# Nanobody mutants against a putative CobE protein

The target is a putative CobE protein from Alphaproteobacteria.

Target sequence: MIAIGLGCRKTCPCDDIVLLVHACLRDAALTSAPAGLFTIDEKREETGLIEAAAKLGLPLAFLDRATLAKAAPRAKTRSERVQSLFNLPSIAETAALAGAGEDSHLLLPRIARGFATCAIAESLS

Starting nanobody, numbered sequentially along the chain: QVQLQESGGGLVQPGSSLRLSCAASGFTFSKYAMHWVRQAPGKGPEWVSIIGTDGEFKNYATSVKGRFSISRDNPSKTLYLQMNSLRPEDSAVYYCARHPTAPVETRYPGPLKLYRGQGTQVTVSS

Co-folded model of the target and the binder:
Amino acid sequence: MIAIGLGCRKTCPCDDIVLLVHACLRDAALTSAPAGLFTIDEKREETGLIEAAAKLGLPLAFLDRATLAKAAPRAKTRSERVQSLFNLPSIAETAALAGAGEDSHLLLPRIARGFATCAIAESLS
Amino acid sequence: QVQLQESGGGLVQPGSSLRLSCAASGFTFSKYAMHWVRQAPGKGPEWVSIIGTDGEFKNYATSVKGRFSISRDNPSKTLYLQMNSLRPEDSAVYYCARHPTAPVETRYPGPLKLYRGQGTQVTVSS
């Protein structure tokens, strides 16, 4: 199972998110289908994320901090801003790992572009 | 319900090209990402490619990248797979598949299970 994790700052444009997701998936050398987009509950009001999901044709799921925190030991990137605001090393990486499952690993560590961040995780099961 | 009908398979030699078609009905085709998957005898399903709702987002499994091209025509509710430089290991039943959920907000999408048709046989043999 392939999960795409997303982070963004407030009012991130939809097109920036779509372009970043395209670039990350192009770089990730996939062997299985992407299942969906994952992010943190606090981003529920970000219309850019919702619109990007519609353009990509993928479901968007919002995960709570406790769920993301379980994936934190498997993250490879640390953002000082995200750590200060959410007590997580990376929203994009932890959302991808949590979305792919407990046995997941990063296929692509966080990439940042403008106001958006993206990571890709896969589960072997 | 959802109906997917694949066509365009056949027996070809290595290095040949084929174009597969998939006619879709029973759902709003333009609202769903679409996939191609394949299954060789005695093996599990293998994902081949995805295309987004407007045909701009496309991605491929590493085993076919550079050789296969996915496309869609939303007015005719048709999905395509252009397969070039075919190899014996590409021999399989090919399935058109709809992504299981529309891009509506969900709390957790669950295990990925694609809705697929009956398939079309592709055999690459010298």

Every binding outcome here comes from scoring a predicted interface, so structures and outcomes alike are computed, not measured.

## p.His99Met

What happens when methionine replaces His99 in the binder's CDR3?

Prediction: p.His99Met is expected to be a weaker binder than the starting design, which remains the baseline. Histidine hydrogen-bonds to the backbone of target Ala35 and lies against both Ala35 and Leu58. Methionine keeps only the packing with Ala35. Its side chain cannot donate a hydrogen bond, and the missing bond is a plausible cause.

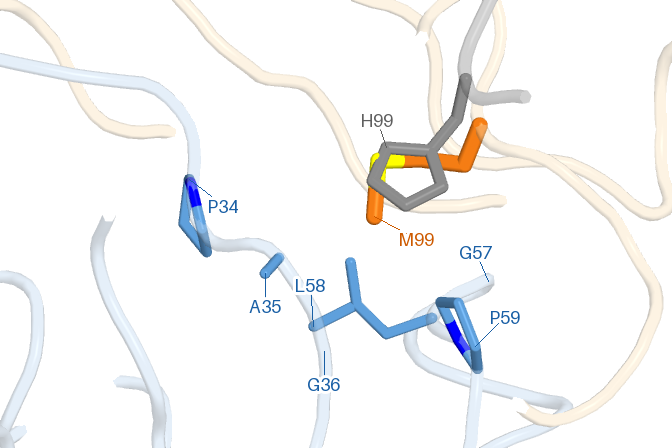
The p.His99Met site, with the old side chain gray, the new one orange and target residues, including Ala35 and Leu58, blue. These views use one predicted model apiece and draw its polar contacts as dashes; the description keeps to bonds found in a majority of the models.

## p.Pro100Glu

How does glutamate compare with proline at the next CDR3 position?

Prediction: p.Pro100Glu is superior by the score and becomes the baseline. Neither residue has a steady contact with the target, but binder Ala33 in CDR1 gains a backbone-to-backbone hydrogen bond with target Gly57. Proline restricts backbone geometry, so its removal may let the loops settle differently.

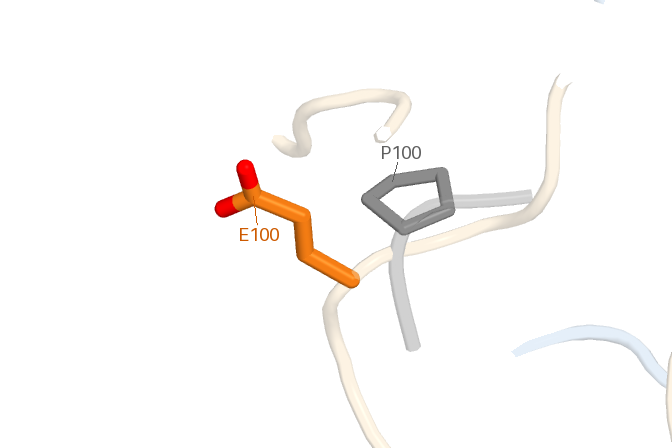
A close-up of p.Pro100Glu, with no target residue near enough to draw.

## p.Thr53Glu

What follows from placing a negative charge at binder position 53, in CDR2?

Prediction: p.Thr53Glu is predicted to impair binding greatly and is not kept. Threonine hydrogen-bonds to the backbone of target Lys55, whereas glutamate only rests against that residue. An acid beside a lysine looks attractive, but the original partner is the lysine's backbone, which probably suits a short hydroxyl side chain better than a long carboxylate.

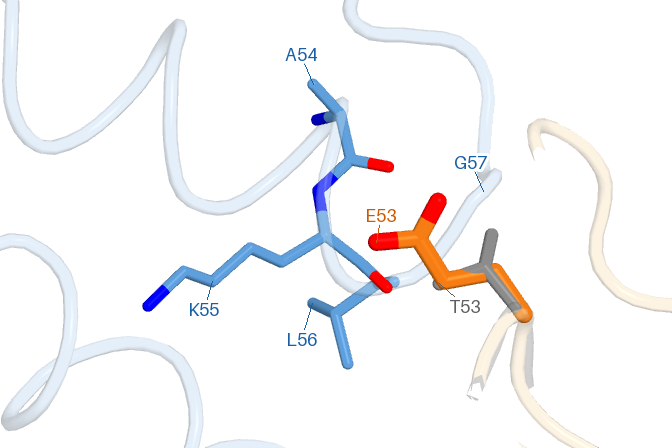
The p.Thr53Glu change beside target Ala54, Lys55, Leu56 and Gly57.

## p.Thr53Gln

How does uncharged glutamine fare at the same position?

Prediction: The p.Thr53Gln mutant is less likely to bind, by the model, so threonine stays. Glutamine hydrogen-bonds to the target backbone at Lys55, as threonine does, and adds a bond to the Ala54 backbone and packing against Lys55. These contacts do not explain the decline. Holding a longer, more flexible side chain in place may carry a cost.

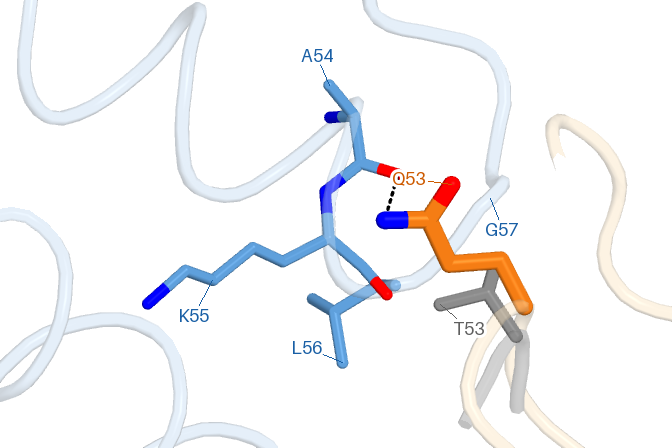
The p.Thr53Gln change with the target stretch from Ala54 to Gly57.

## p.His35Leu

What is the effect of leucine in place of His35 in the binder's CDR1?

Prediction: p.His35Leu is far inferior by the score and is dropped. Histidine grazes target Ala33 and Pro34, while leucine grazes only Ala33. Binder Thr53 even gains a backbone-to-backbone hydrogen bond with target Lys55. Such small differences do not account for so large an effect; histidine may help support the binder's own loops.

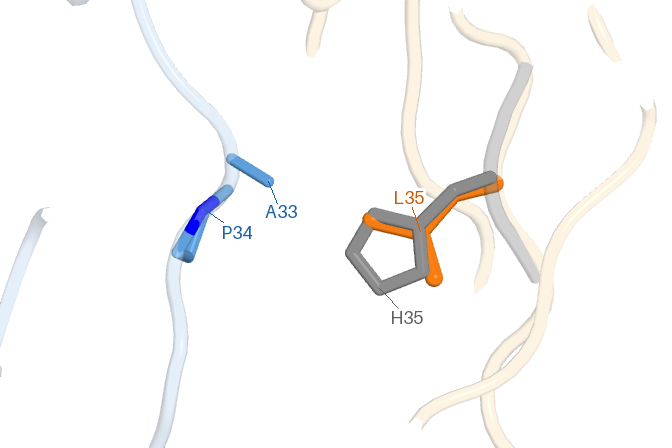
A view of p.His35Leu near target Ala33 and Pro34.

## p.His99Met with Glu100 present

How does methionine at binder position 99 perform now that its neighbour is glutamate?

Prediction: p.His99Met is about level with the baseline by the score, and histidine is retained. In this baseline His99 sits against target Ala35, Leu58 and Pro59, without its earlier hydrogen bond. Methionine keeps Ala35 and Pro59, while binder His35 gains packing with target Pro34, and binder Pro103 with target Gly57. The same change probably costs less here because there is no hydrogen bond to lose.

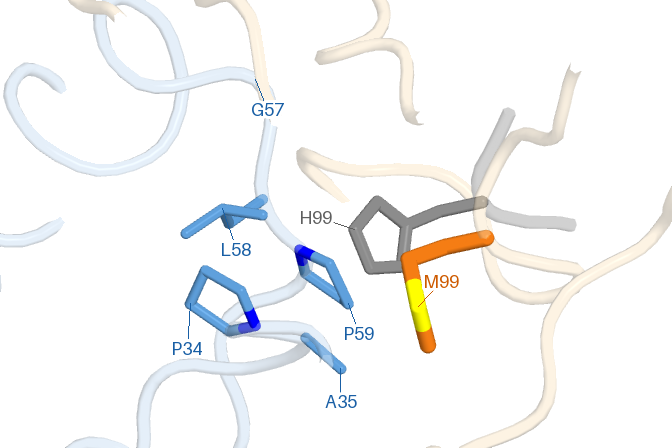
The p.His99Met change among target residues including Ala35, Leu58 and Pro59.

## p.Ile50Phe/p.Tyr108Leu

What results when the binder gains an aromatic ring in CDR2 and gives one up in CDR3?

Prediction: p.Ile50Phe/p.Tyr108Leu is predicted to diminish binding, and neither change is carried forward. Binder position 50 trades target Pro34 for Leu58. Binder Tyr108 lies against target Phe38 and Leu63 and hydrogen-bonds to the backbone of target Gly99, whereas leucine finds no steady partner.

Hydrogen bonds also disappear between binder Ala33 and target Gly57, and between binder Asn59 and target Leu25. The bulkier phenylalanine, the missing tyrosine or both could be responsible.

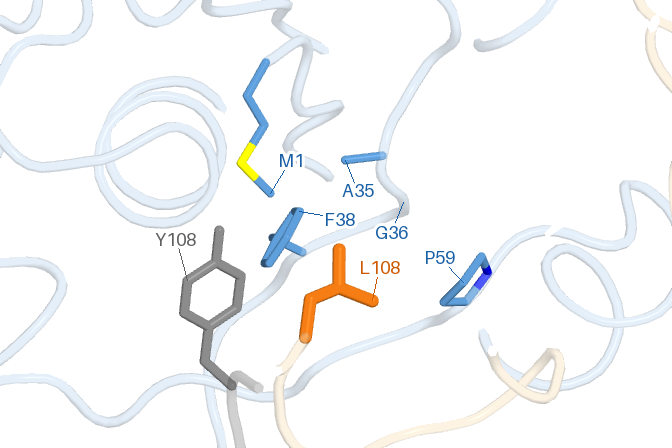
The p.Tyr108Leu change, with the old binder laid onto the new pose, near target Met1, Ala35, Gly36, Phe38 and Pro59.

## p.His99Leu

How does a branched hydrophobic side chain do at binder position 99?

Prediction: p.His99Leu is expected to be a much weaker binder, leaving the baseline as it is. Of histidine's target partners, Ala35, Leu58 and Pro59, leucine retains only Pro59. Flexible methionine also reaches Ala35, which suggests that shape and reach matter more here than hydrophobicity alone.

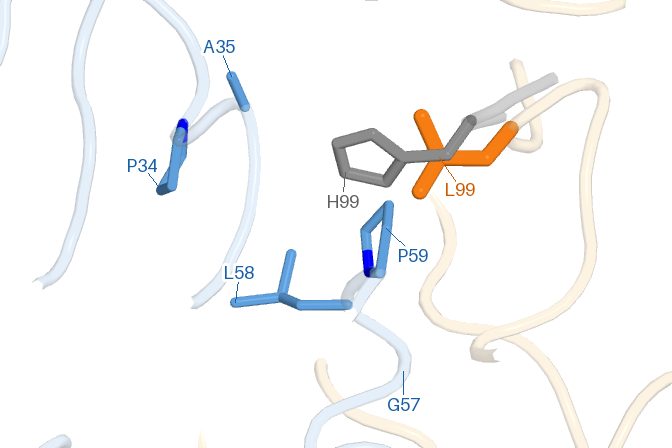
A close-up of p.His99Leu with target Pro34, Ala35, Gly57, Leu58 and Pro59.

## p.His99Phe/p.Thr106Gln

What do phenylalanine at 99 and glutamine at 106 do together in the binder's CDR3?

Prediction: By the model, p.His99Phe/p.Thr106Gln is far less likely to bind, and it is set aside. In the baseline, His99 meets target Ala35, Leu58 and Pro59, and Thr106 brushes target Arg44 and Phe62. The mutant cannot be placed reliably on the target, so its contacts are unknown. A larger, nonpolar ring may fit poorly at 99, but neither change is tested alone.

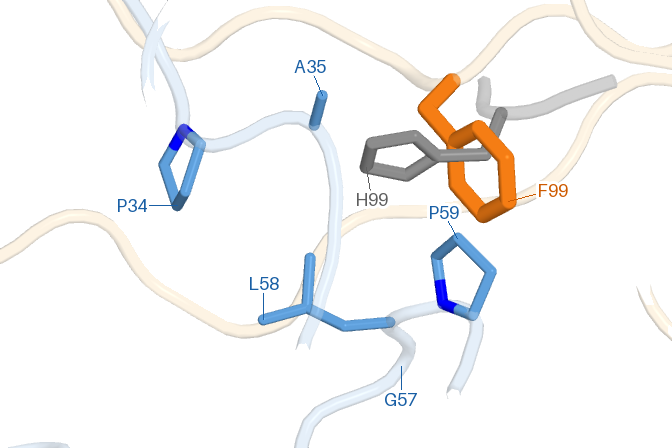
The p.His99Phe site with target residues including Ala35, Leu58 and Pro59.

## p.Ala102Val/p.Pro109Gly

How does the binder respond to valine at 102 and glycine at 109, both in CDR3?

Prediction: p.Ala102Val/p.Pro109Gly is predicted to boost binding, and both changes join Glu100 in the baseline. Alanine only just reaches target Pro59, while the larger valine packs against it, a natural match for proline's nonpolar ring. Position 109 has no steady target contact before or after, although glycine may let the loop relax. Either change or both may supply the gain.

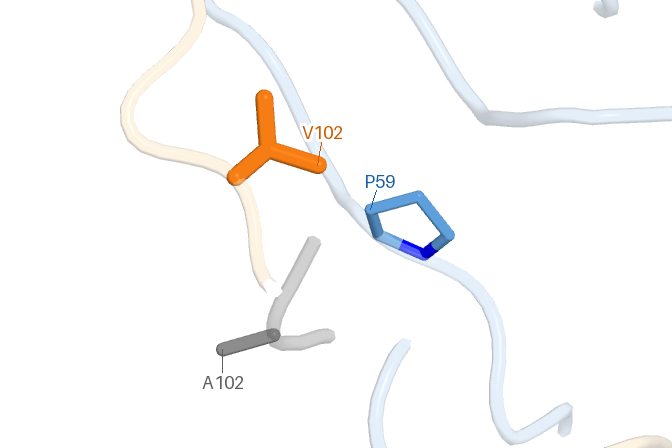
The p.Ala102Val change next to target Pro59, with the old binder laid onto the new pose.

## p.Tyr32Gly/p.Tyr108Ser

What happens when small residues replace binder tyrosines in CDR1 and CDR3?

Prediction: p.Tyr32Gly/p.Tyr108Ser is inferior by the score, so both tyrosines stay. Position 32 skims target Gly57 with either residue. Tyr108 has no steady target contact in this baseline, and serine lightly touches target Thr67. Binder Pro111 also gains packing with target Met1. The contacts leave the decline unexplained, though the rings may help organize the binder's loops.

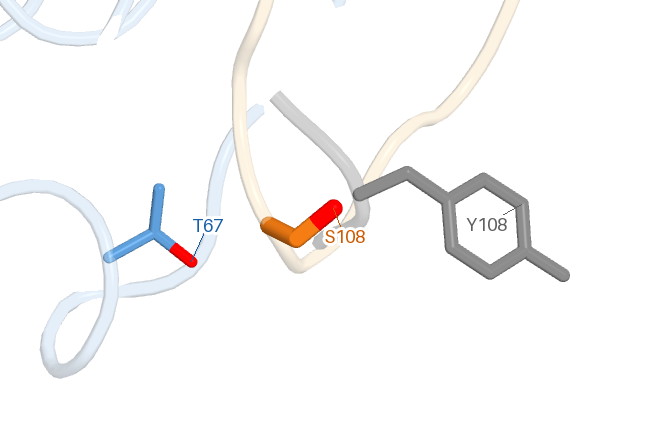
A view of p.Tyr108Ser near target Thr67.

## p.Tyr32Gly/p.Thr101Ile

What if glycine at binder position 32 is paired with isoleucine at 101 in CDR3?

Prediction: p.Tyr32Gly/p.Thr101Ile is predicted to impair binding severely and is not adopted. Position 32 still skims target Gly57, and 101 still lacks a steady partner, but the binder shifts on the target. Binder Trp47 and Ile50 lose target Pro34, and binder Asn59 loses its hydrogen bond to the backbone of target Leu25.

In exchange, binder Thr53 gains hydrogen bonds with the target backbone at Ala54 and Lys55, and binder Phe57 meets target Leu56. These additions apparently fail to compensate.

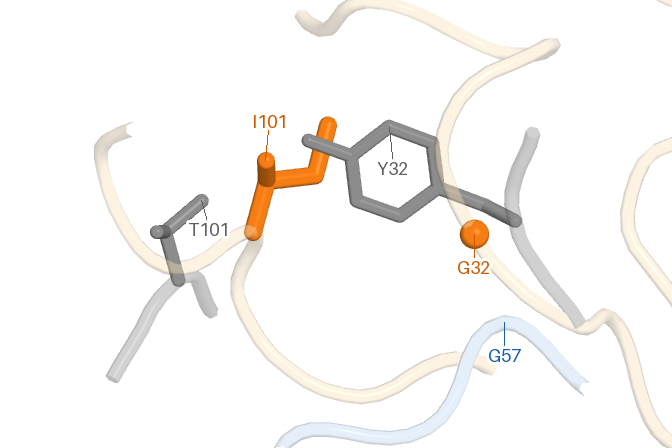
Both changes of p.Tyr32Gly/p.Thr101Ile, shown with target Gly57.

## p.Thr106Leu/p.Leu112Tyr

How do larger side chains fare at positions 106 and 112 of the binder's CDR3?

Prediction: A far weaker binder is expected from p.Thr106Leu/p.Leu112Tyr, and the baseline stands. Thr106 makes only glancing contact with target Ala61 and Phe62, but Leu112 nestles against target Met1, Ala35, Gly36 and Phe38. The mutant yields no trustworthy arrangement with the target. Tyrosine may be too large or polar for that mostly nonpolar patch, although a contribution from position 106 cannot be excluded.

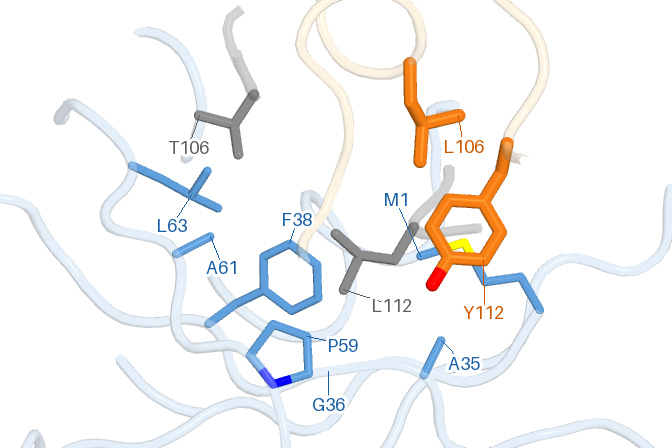
The p.Thr106Leu/p.Leu112Tyr mutant laid onto the earlier design's pose, with target residues including Met1, Ala35, Phe38 and Ala61.

## p.Thr101Ile

What does isoleucine at binder position 101 do by itself?

Prediction: p.Thr101Ile is predicted to diminish binding, so threonine remains. Neither residue steadily touches the target, so any explanation is indirect, perhaps an effect on loop shape. The decline is smaller than with p.Tyr32Gly included, suggesting that the glycine adds a penalty in that pair.

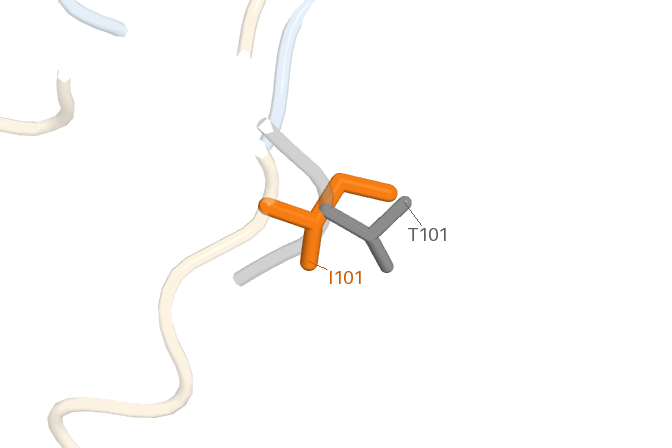
A close-up of p.Thr101Ile, with no target residue within drawing distance.

## p.Thr53Val/p.Thr101Ile

What is the result when binder threonines 53 and 101 both become nonpolar?

Prediction: p.Thr53Val/p.Thr101Ile is less likely to bind, by the model, and is not kept. Valine resembles threonine in shape but lacks its hydroxyl, and the hydrogen bond to the target Lys55 backbone gives way to faint contact with Lys55, Leu56 and Gly57. Position 101 again has no steady partner. Because p.Thr101Ile alone is also inferior by the score, the cost of valine is uncertain.

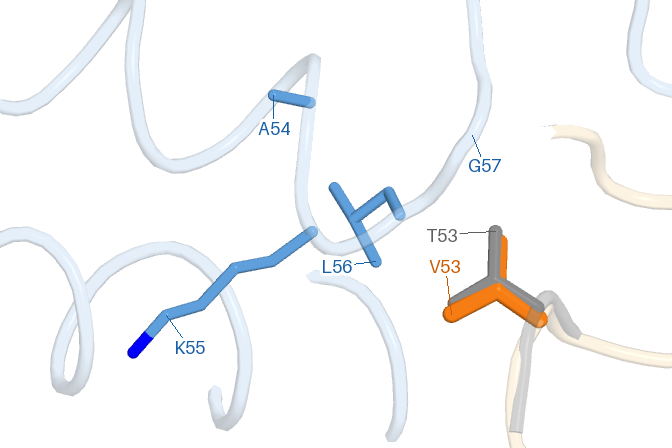
The p.Thr53Val change beside target Ala54, Lys55, Leu56 and Gly57.

## p.Pro100Glu/p.Ala102Val/p.Pro109Gly

The best design overall carries these three CDR3 changes. It is far superior to the starting nanobody by the score, and its interface is predicted with confidence.

Final sequence: QVQLQESGGGLVQPGSSLRLSCAASGFTFSKYAMHWVRQAPGKGPEWVSIIGTDGEFKNYATSVKGRFSISRDNPSKTLYLQMNSLRPEDSAVYYCARHETVPVETRYGGPLKLYRGQGTQVTVSS

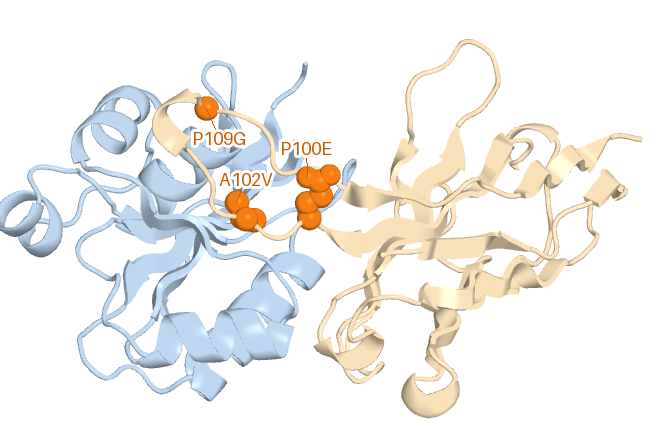
The whole final complex, with the target pale blue, the binder pale orange and the side chains that differ from the start as orange spheres.

## What this target wants from a binder

The predictions favor nonpolar packing on the target's loops and a nearby helix. Binder Trp47, a framework residue, covers target Leu30, Ser32, Ala33 and Pro34, helped by binder His35 at Ala33 and binder Ile50 at Pro34. The ring of binder Phe57 lies against target His22 and Leu25. In CDR3, His99 meets target Leu58 and Pro59, compact Val102 also meets Pro59, and aliphatic Leu112 covers the target patch around Met1 and Phe38.

They also favor hydrogen bonds to the target's backbone: binder Thr53 to Lys55, binder Asn59 to Leu25, and the backbone of binder Ala33 to Gly57. Short, polar threonine is preferred at 53 and histidine at 35 and 99, with methionine matching His99 only once Glu100 is present. Glutamate is favored over proline at 100 despite having no steady target contact.

The predictions argue against long side chains at binder position 53, leucine at 35 or 99, and isoleucine at 101. Aromatic replacements at 50, 99 or 112 and removal of Tyr32 or Tyr108 also look unfavorable, though that evidence comes only from paired changes.